Q: What is the target here, and what is being laid against it?
A: It is a thioredoxin family protein from a Chloroflexota bacterium, possibly just one domain of it. The binder is an antibody Fv, a heavy and a light variable domain.

Q: These are the sequences I have, each chain numbered straight through from its first residue.
Target: MDIELLYFDGCPSWQHTLADLQALLAEAGRDDEVRLVKVDSMDAAERLRFLGSPTVRVDGRDVESGIPAEGYGMECRLYWVDGKPAGTPPREWLARAIAAG
Starting binder: VH: EVQLVESGGGLVQPGGSLRLSCAASGFDLSTDLIHWVRQAPGKGLEWVAYILSVLGVIDYADSVKGRFTISADTSKNTAYLQMNSLRAEDTAVYYCARRLEPPGGGYSFIFAYWGQGTLVTVSS VL: DIQMTQSPSSLSASVGDRVTITCRASQDISYSLAWYQQKPGKAPKLLIYSASTLQSGVPSRFSGSGSGTDFTLTISSLQPEDFATYYCQQYYRPPVTFGQGTKVEIK

Predicted structure:
């Protein structure tokens, strides 16, 4: 299972997401490692289709459904859960993606 | 309609302080990246700071770190720039700016919306 | 930080002239360049982003070209309302930086 965490240094919330991923893998009895990918330029953001920090992909699929095909950049990503904004994907989405992989 | 209105500029002595305001309308300031950009008289533009207040994400230009503080009051849809230990080189028109609106974000540092600016003069 | 250098610093032109302004980046910035117009006493106005994409509402006489380190803003037939100062800006990597400006004056 290929787990990528893409991040931008200007948005430190990715560290919380890394901790969530590691805890969920341990709870599932898995030893997969999270691959960190730093995004430090607009060229990298566009090439990697980076919607903002943090972005989590499991086997190349974003953990959020219905993501846009444009709007890439070095920024903080807002996750809207029940109409409320957050700076990290919900743990539930991460767990679902790990279980499907 | 997106609008940004700056206020709080004026004449201040070196070492003094001023607080600038950026009143926003037509969008929710708290979930958008708000910038300050300044222009010294007869000179070019310099990025100063940004805030994404819903996440508490803030950054500053090196020229102002430790002296300037950006903040926001989401109940007033207003951003602030607290400027301390002011120097002659801080003399400028200060603009607040908002990013270009693409689908899904991504153009945080392309400034499509600007206020009218507020002049800060630092002189003895 | 990425330094942006504009040329010329100023120019004089007549209505109907073709005007060309250049901007050079101190390192490769791919296509991550914007152009702004600023009239005296006014805020800057976004003209072009991604080196060549016209912002909505900008007249087609404005065009941008270039990539990497060398960029050009062209006004194909100068109009009276185009006398202004023009700035380039990189957004390839924070902190974003601007050129020093090019003033376009009436001849």
């Amino acid at each position: 299972m290929d787990i990528e965490l893409l991040y931008f240094d200007g948005c430190p919330s990715w560290q919380h997401t890394l901790a969530d991923l590691q805890a969920l893998l341990a709870e599932a009895g898995r030893d997969d490692e999270v691959r960190l990918v730093k995004v430090d330029s607009m060229d990298a953001a566009e090439r990697l289709r980076f919607l903002g920090s943090p972005t989590v992909r499991v086997d190349g699929r974003d953990v959020e459904s219905g993501i846009p095909a444009e709007g890439y950049g070095m920024e903080c990503r807002l996750y809207w859960v029940d109409g409320k904004p957050a700076g990290t994907p919900p743990r539930e989405w991460l767990a679902r993606a790990i279980a499907a992989g | 309609e997106v609008q940004l209105v700056e206020s709080g500029g004026g004449l201040v002595q070196p070492g003094g302080s001023l607080r600038l305001s950026c009143a926003a309308s037509g969008f929710d300031l708290s979930t958008d990246l708000i910038h300050w950009v300044r222009q010294a008289p007869g000179k070019g533009l310099e990025w100063v700071a940004y805030i994404l207040s819903v996440l508490g994400v803030i950054d500053y230009a090196d020229s102002v770190k430790g002296r300037f503080t950006i903040s926001a009051d989401t109940s007033k849809n207003t951003a602030y720039l607290q400027m301390n230990s002011l120097r002659a080189e801080d003399t400028a028109v200060y603009y607040c700016a908002r990013r270009l609106e693409p689908p899904g974000g991504g153009y945080s540092f392309i400034f499509a919306y600007w206020g009218q600016g507020t002049l800060v003069t630092v002189s003895s | 930080d990425i330094q942006m250098t504009q040329s010329p610093s100023s120019l004089s032109a007549s209505v109907g002239d073709r005007v060309t302004i250049t901007c050079r980046a101190s390192q490769d910035i791919s296509y991550s360049l914007a152009w702004y117009q600023q009239k005296p006493g006014k805020a800057p106005k976004l003209l072009i982003y991604s080196a060549s994409t016209l912002q909505s509402g900008v007249p087609s006489r404005f065009s941008g070209s270039g990539s990497g380190t060398d960029f050009t803003l062209t006004i194909s037939s100068l109009q009276p309302e185009d006398f202004a100062t023009y700035y380039c800006q990189q957004y390839y990597r924070p902190p974003v930086t601007f050129g020093q400006g090019t003033k376009v004056e009436i001849k």
Where do the two meet?
A: In the starting model, the heavy chain covers a greasy patch: L52 and V57 pack on target C76, V54 on P85, L55 on L78 and G87, and T31 on W80. CDR-H3 lies along target E70, G71 and E75. The light chain covers M42 and its neighbours S41 and D43, with R93 paired to D40 and P94 against F8 and M74. All of these structures and rankings are computed estimates; nobody has measured binding.

Q: Take the first design: heavy L55T/S108E with light Y91S. L55 packs on target L78 and G87, S108 hydrogen-bonds to E75, and Y91 packs on M42. What happens?
A: The set is predicted to be very harmful, ranking far below the template, which stays as it is. The binder settles in a different pose: T55 meets target Q15, E108 moves to C11, P12 and S13, and S91 only grazes C76. One likely factor is charge, since a glutamate at 108 would sit poorly beside target E75.

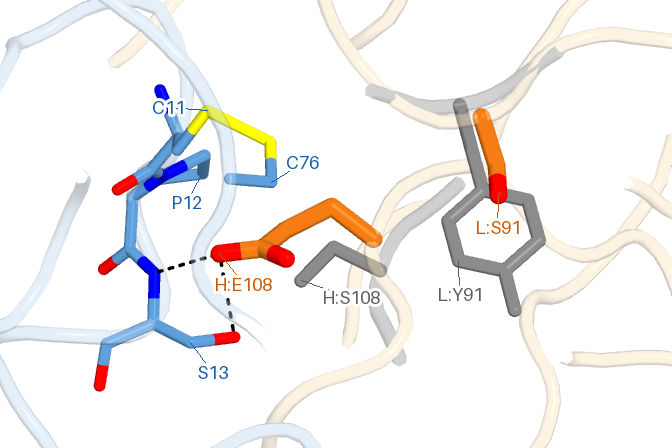
Heavy S108E and light Y91S near target C11, P12, S13 and C76, with the old side chains in gray, the new ones in orange and the target in blue. Only one of the repeated predictions is pictured each time, with dashes for its possible hydrogen bonds; some don't hold up in repeat predictions, and the text doesn't count them.

Q: Now heavy G106S with light Y92D. G106 shares a backbone-to-backbone hydrogen bond with target G71. Y92 packs on S41 and D43, and its backbone bonds to that of M42.
A: This pair is predicted to be helpful and becomes the new template. S106 now hydrogen-bonds to target E75. D92 keeps the backbone bond to M42, and its side chain adds hydrogen bonds to the backbone of M42 and D43. Light S30 also gains contact with D43. A short polar side chain probably suits this exposed backbone better than a bulky ring, though the pair isn't separated here.

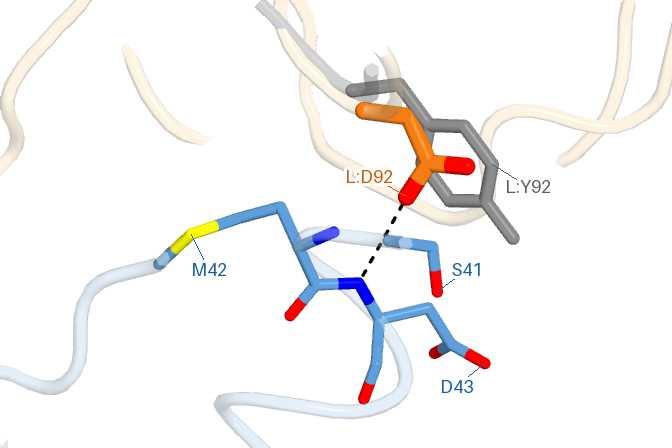
Light Y92D beside target S41, M42 and D43.

Q: What about heavy R99G/Y107G with light P94G? R99 lies lightly against target E75, Y107 packs on M42, and P94 packs on M74.
A: It ranks far lower, so the template holds. Both heavy glycines lose steady contact with the target, and G94 keeps only a faint touch on M74. Glycine has no side chain to fill the space, which plausibly explains the drop, but the three losses can't be weighed separately.

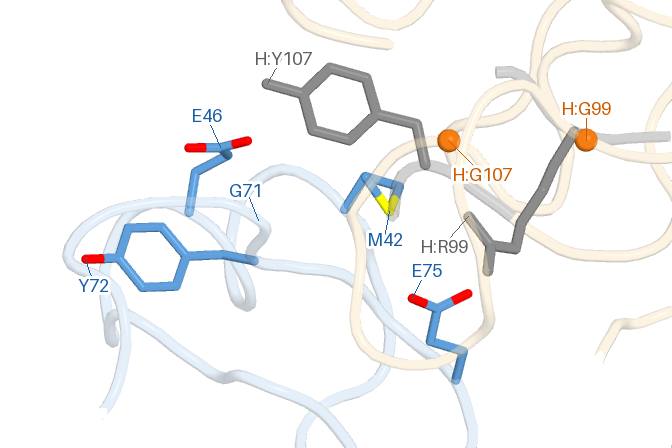
Heavy R99G and Y107G near target M42, E46, G71, Y72 and E75.

Q: Heavy S106D/Y107F stays within CDR-H3. S106 hydrogen-bonds to target E75, and Y107 packs on M42.
A: That design is predicted to be very harmful, and the template doesn't change. The model is too uncertain for any new contacts to be read from it. An aspartate facing target E75 would set two negative charges against each other, which may be part of the trouble.

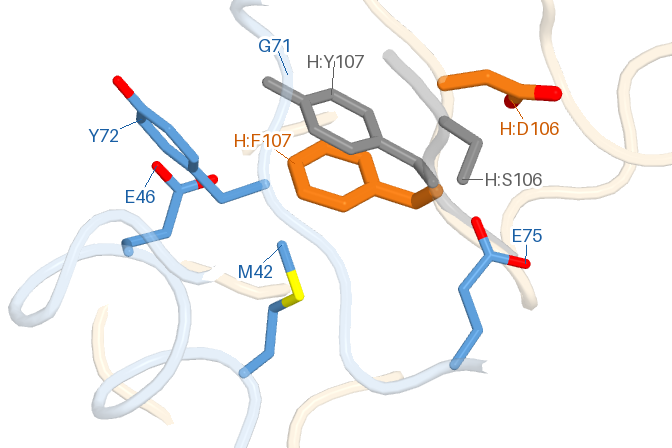
Heavy S106D and Y107F, laid onto the earlier design's pose, near target M42, E46, G71, Y72 and E75.

Q: Next is heavy G105A with light S30R. G105 brushes target E70 and G71, while S30 hydrogen-bonds to D43 and packs on it.
A: The change is harmful by prediction, and the template is kept. R30 does form a salt bridge with target D43, but light R93 stops packing on S41, and A105 only skims G71. The contacts don't clearly explain the result; they do show that a new salt bridge need not bring a better ranking.

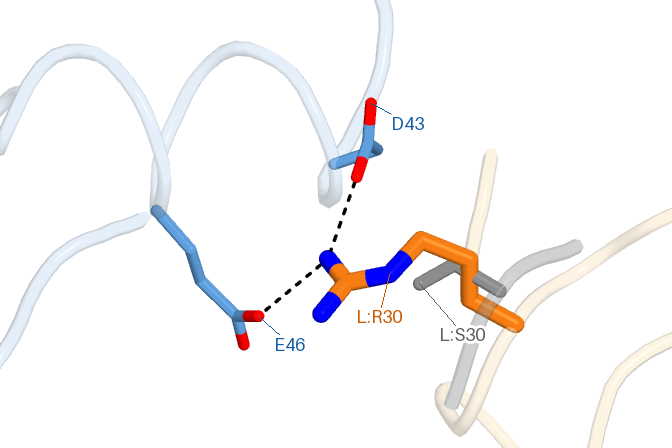
Light S30R near target D43 and E46.

Q: Then heavy Y107T with light Y91V. Both tyrosines pack on target M42.
A: It ranks lower than the template, which stays. T107 has no steady contact and V91 only skims M42, although heavy S106 now packs there. The likely reason is lost surface, as both replacements are smaller and neither is aromatic.

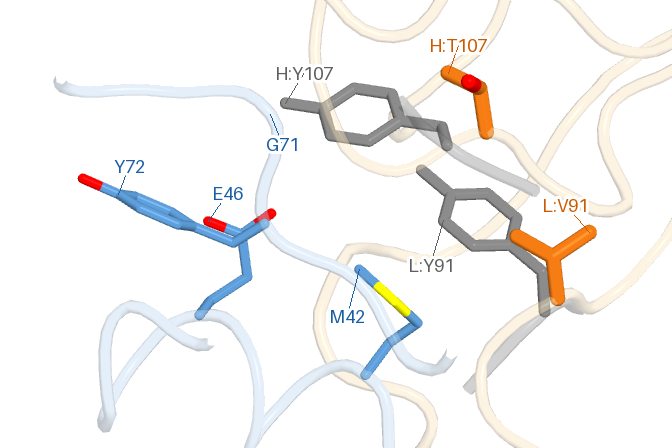
Heavy Y107T and light Y91V near target M42, E46, G71 and Y72.

Q: How about light D92Y/R93Q? D92 hydrogen-bonds along the backbone of target M42 and D43, and R93 packs on S41.
A: This is predicted to be very harmful, so D92 and R93 remain. Y92 keeps the backbone bond to M42 and packs on S41, but the side-chain hydrogen bonds are gone, as are S30's contacts with D43. Q93 hydrogen-bonds to the backbone of D40. Glutamine also carries no charge to offer the acidic D40, a plausible part of the cost.

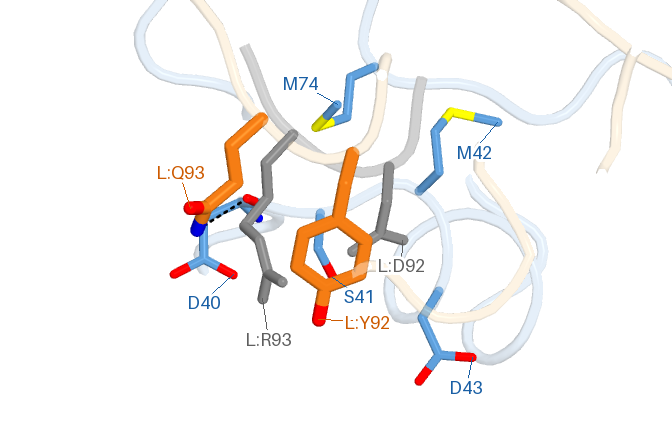
Light D92Y and R93Q near target D40, S41, M42, D43 and M74.

Q: Heavy R99K with light S32V is a milder pair. R99 touches target E75 lightly, and S32 packs on M42.
A: It is predicted to be harmless, ranking about level with the template, and isn't carried forward. K99 still rests lightly by E75, and V32 packs on M42 and D43. Keeping the positive charge at 99 may be why so little shifts there.

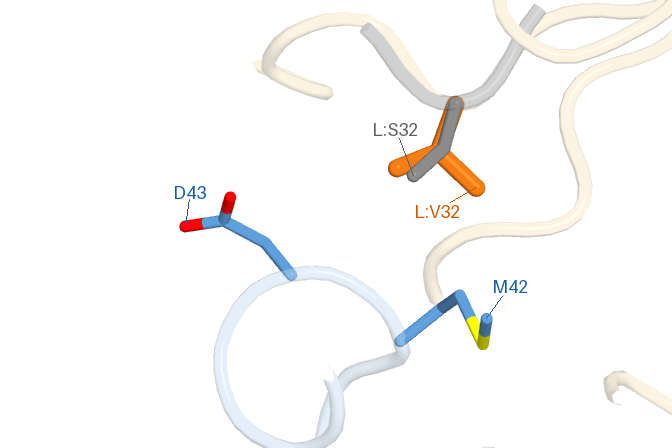
Light S32V near target M42 and D43.

Q: And heavy L55W/R99K/G104Y? L55 packs on target C76, L78 and G87, R99 lies near E75, and G104 grazes P68, E70 and G71.
A: It falls far below the template, which is retained. The pose is too uncertain to say what the new side chains touch. R99K was harmless in other company, so suspicion falls on the two bulky aromatics, perhaps through crowding, but nothing here tells them apart.

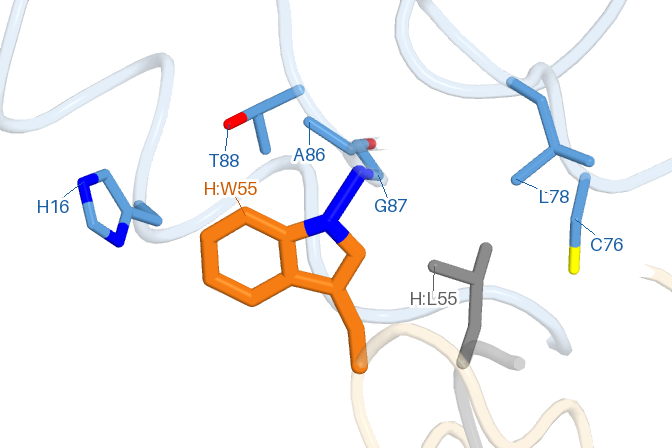
Heavy L55W near target H16, C76, L78, A86, G87 and T88.

Q: Heavy F109W with light Y31K looks odd, since neither old residue has steady contact with the target.
A: Even so, it is predicted to be helpful and becomes the new template. W109 and K31 have no steady contact either; the gain on view is heavy S106 packing on target G71. The contacts don't explain the improvement, nor which change brings it.

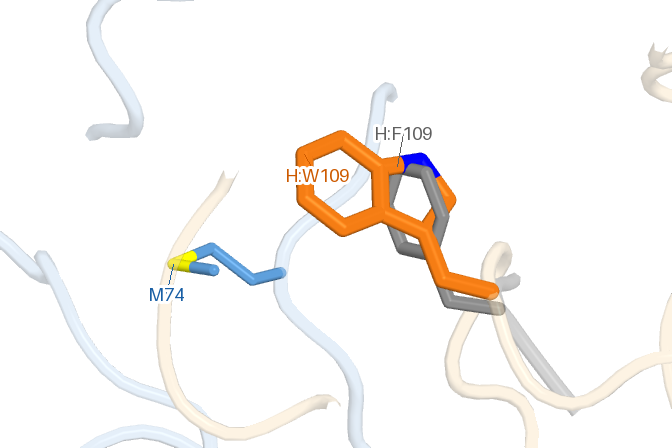
Heavy F109W near target M74.

Q: Now heavy L52M with light Y91N. L52 packs on target C76, and Y91 packs on M42.
A: The design ranks lower, and the template stands. M52 only skims C76 and L78, and N91 only skims M42. Swapping an aromatic ring for a small polar group at 91 probably weakens the hold on M42, though M52 may share the blame.

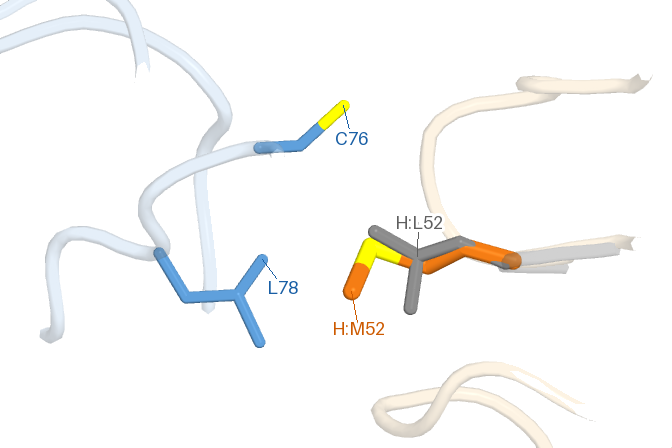
Heavy L52M near target C76 and L78.

Q: Consider heavy Y107N/S108W. Y107 packs on target M42, and S108 hydrogen-bonds to E75.
A: No real difference is predicted, so it counts as harmless and isn't adopted. N107 loses M42 and lightly touches E75, while W108 packs on E75 and C76. Heavy T31 loses its packing on L78. The tryptophan's broad surface may offset what is lost elsewhere.

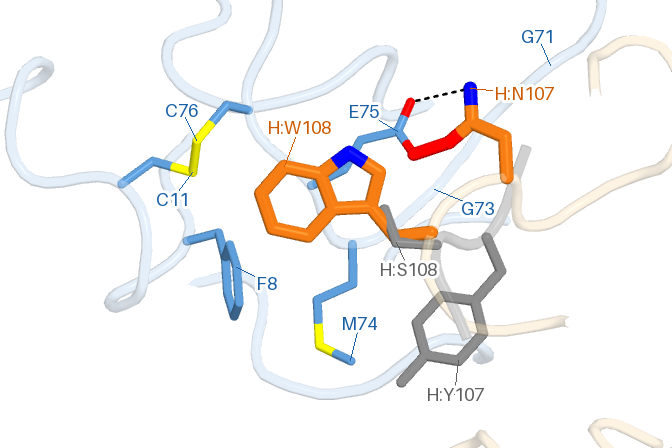
Heavy S108W and Y107N near target F8, C11, G71, G73, M74, E75 and C76.

Q: Next, heavy T31V/L33P with light S32F. T31 packs on target L78 and W80, L33 has no steady contact, and S32 only brushes M42 and D43.
A: These changes are predicted to be helpful together, and they give the new template. F32 packs on target M42, D43 and E46, V31 stays on W80, and P33 still makes no steady contact. Salt bridges also appear from light K31 to E46 and from light R93 to D40. The large ring at 32 plausibly covers M42 better than serine, but the credit belongs to the set.

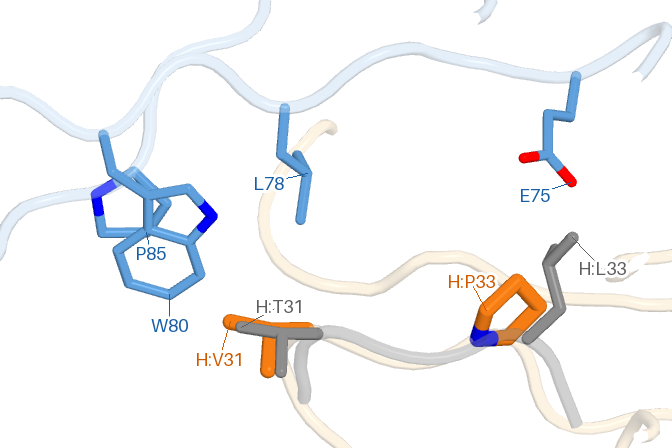
Heavy T31V and L33P near target E75, L78, W80 and P85.

Q: What does heavy L55Y with light D92G do? L55 packs on target C76, L78 and G87, and D92 bonds to the backbone of M42 and D43.
A: It is predicted to be very harmful, leaving the template in place. Y55 hydrogen-bonds to the backbone of target R77 and packs on L78, A86 and G87, but no longer on C76. G92 keeps only its backbone bond to M42. V31 moves from W80 to P85, and S30 loses its hydrogen bond to D43. Losing the aspartate side chain is a likely cost, with Y55 a possible second one.

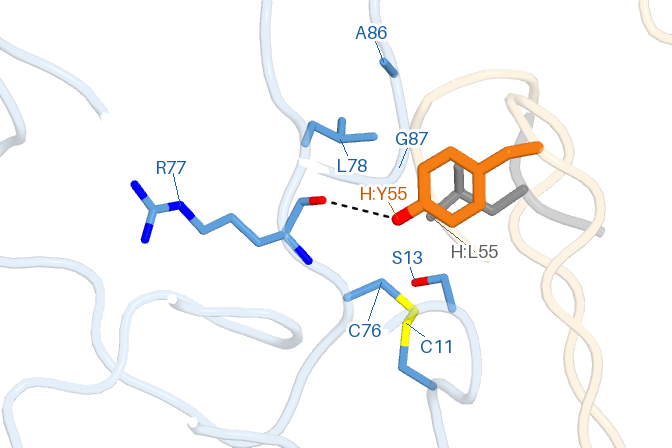
Heavy L55Y near target C11, S13, C76, R77, L78, A86 and G87.

Q: And light R93N/F32A? R93 forms a salt bridge and a hydrogen bond with target D40 and packs on S41, while F32 packs on M42, D43 and E46.
A: This ranks lower, so both residues stay. N93 keeps a hydrogen bond to the backbone of D40 but has no charge for a salt bridge. A32 reaches only M42, and K31 loses its salt bridge to E46. Lost charge and lost ring surface both fit the drop.

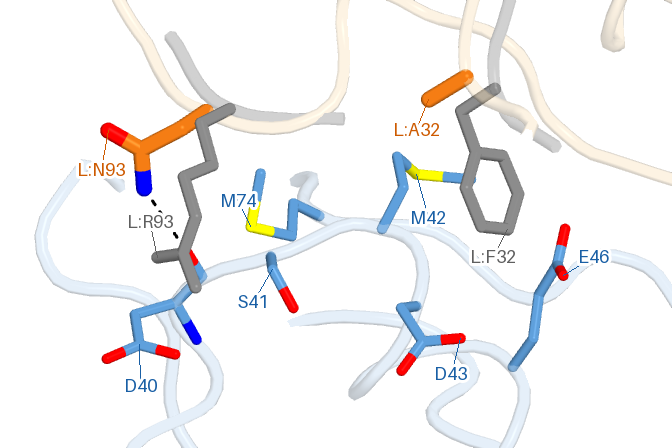
Light R93N and F32A near target D40, S41, M42, D43, E46 and M74.

Q: Which design ends up on top?
A: The template set by heavy T31V/L33P with light S32F, which also carries heavy G106S/F109W and light Y92D/Y31K. It is predicted to rank far above the start, with a confident interface. In this final model, heavy R99 also pairs with target E75, and W109 hydrogen-bonds to the backbone of M74.
Best binder: VH: EVQLVESGGGLVQPGGSLRLSCAASGFDLSVDPIHWVRQAPGKGLEWVAYILSVLGVIDYADSVKGRFTISADTSKNTAYLQMNSLRAEDTAVYYCARRLEPPGGSYSWIFAYWGQGTLVTVSS VL: DIQMTQSPSSLSASVGDRVTITCRASQDISKFLAWYQQKPGKAPKLLIYSASTLQSGVPSRFSGSGSGTDFTLTISSLQPEDFATYYCQQYDRPPVTFGQGTKVEIK

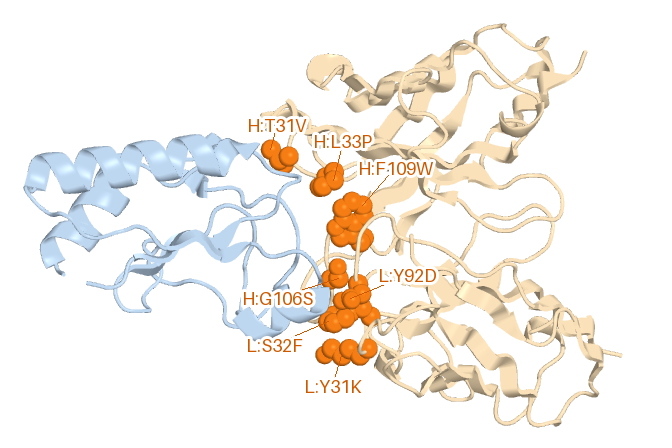
The whole final complex, with the target in pale blue, the binder in pale orange and the side chains that differ from the start as orange spheres.

Q: So what does this target want from a binder?
A: On the heavy side, the predictions favor modest greasy side chains over target C76, L78, W80, P85 and G87. L55 is the clearest case: every design that replaces it, with threonine, tryptophan or tyrosine, ranks far lower, though always alongside other changes. L52 seems worth keeping too, on thinner evidence. Around target E75, they favor polar or positive residues such as S106, S108 and R99, and warn against added acids. Position 108 also tolerates tryptophan in one pairing.

On the light side, M42 appears to want aromatic cover from Y91 and F32. Position 92 favors aspartate, which bonds to the backbone there, over tyrosine or glycine, and R93 suits the acidic D40 better than glutamine or asparagine. Heavy Y107 is less settled: most replacements rank lower, yet asparagine is harmless beside W108. Glycines that strip away contacts are best avoided, and so is trusting a new salt bridge by itself, as S30R shows. Since most changes came in groups, these remain leanings rather than rules.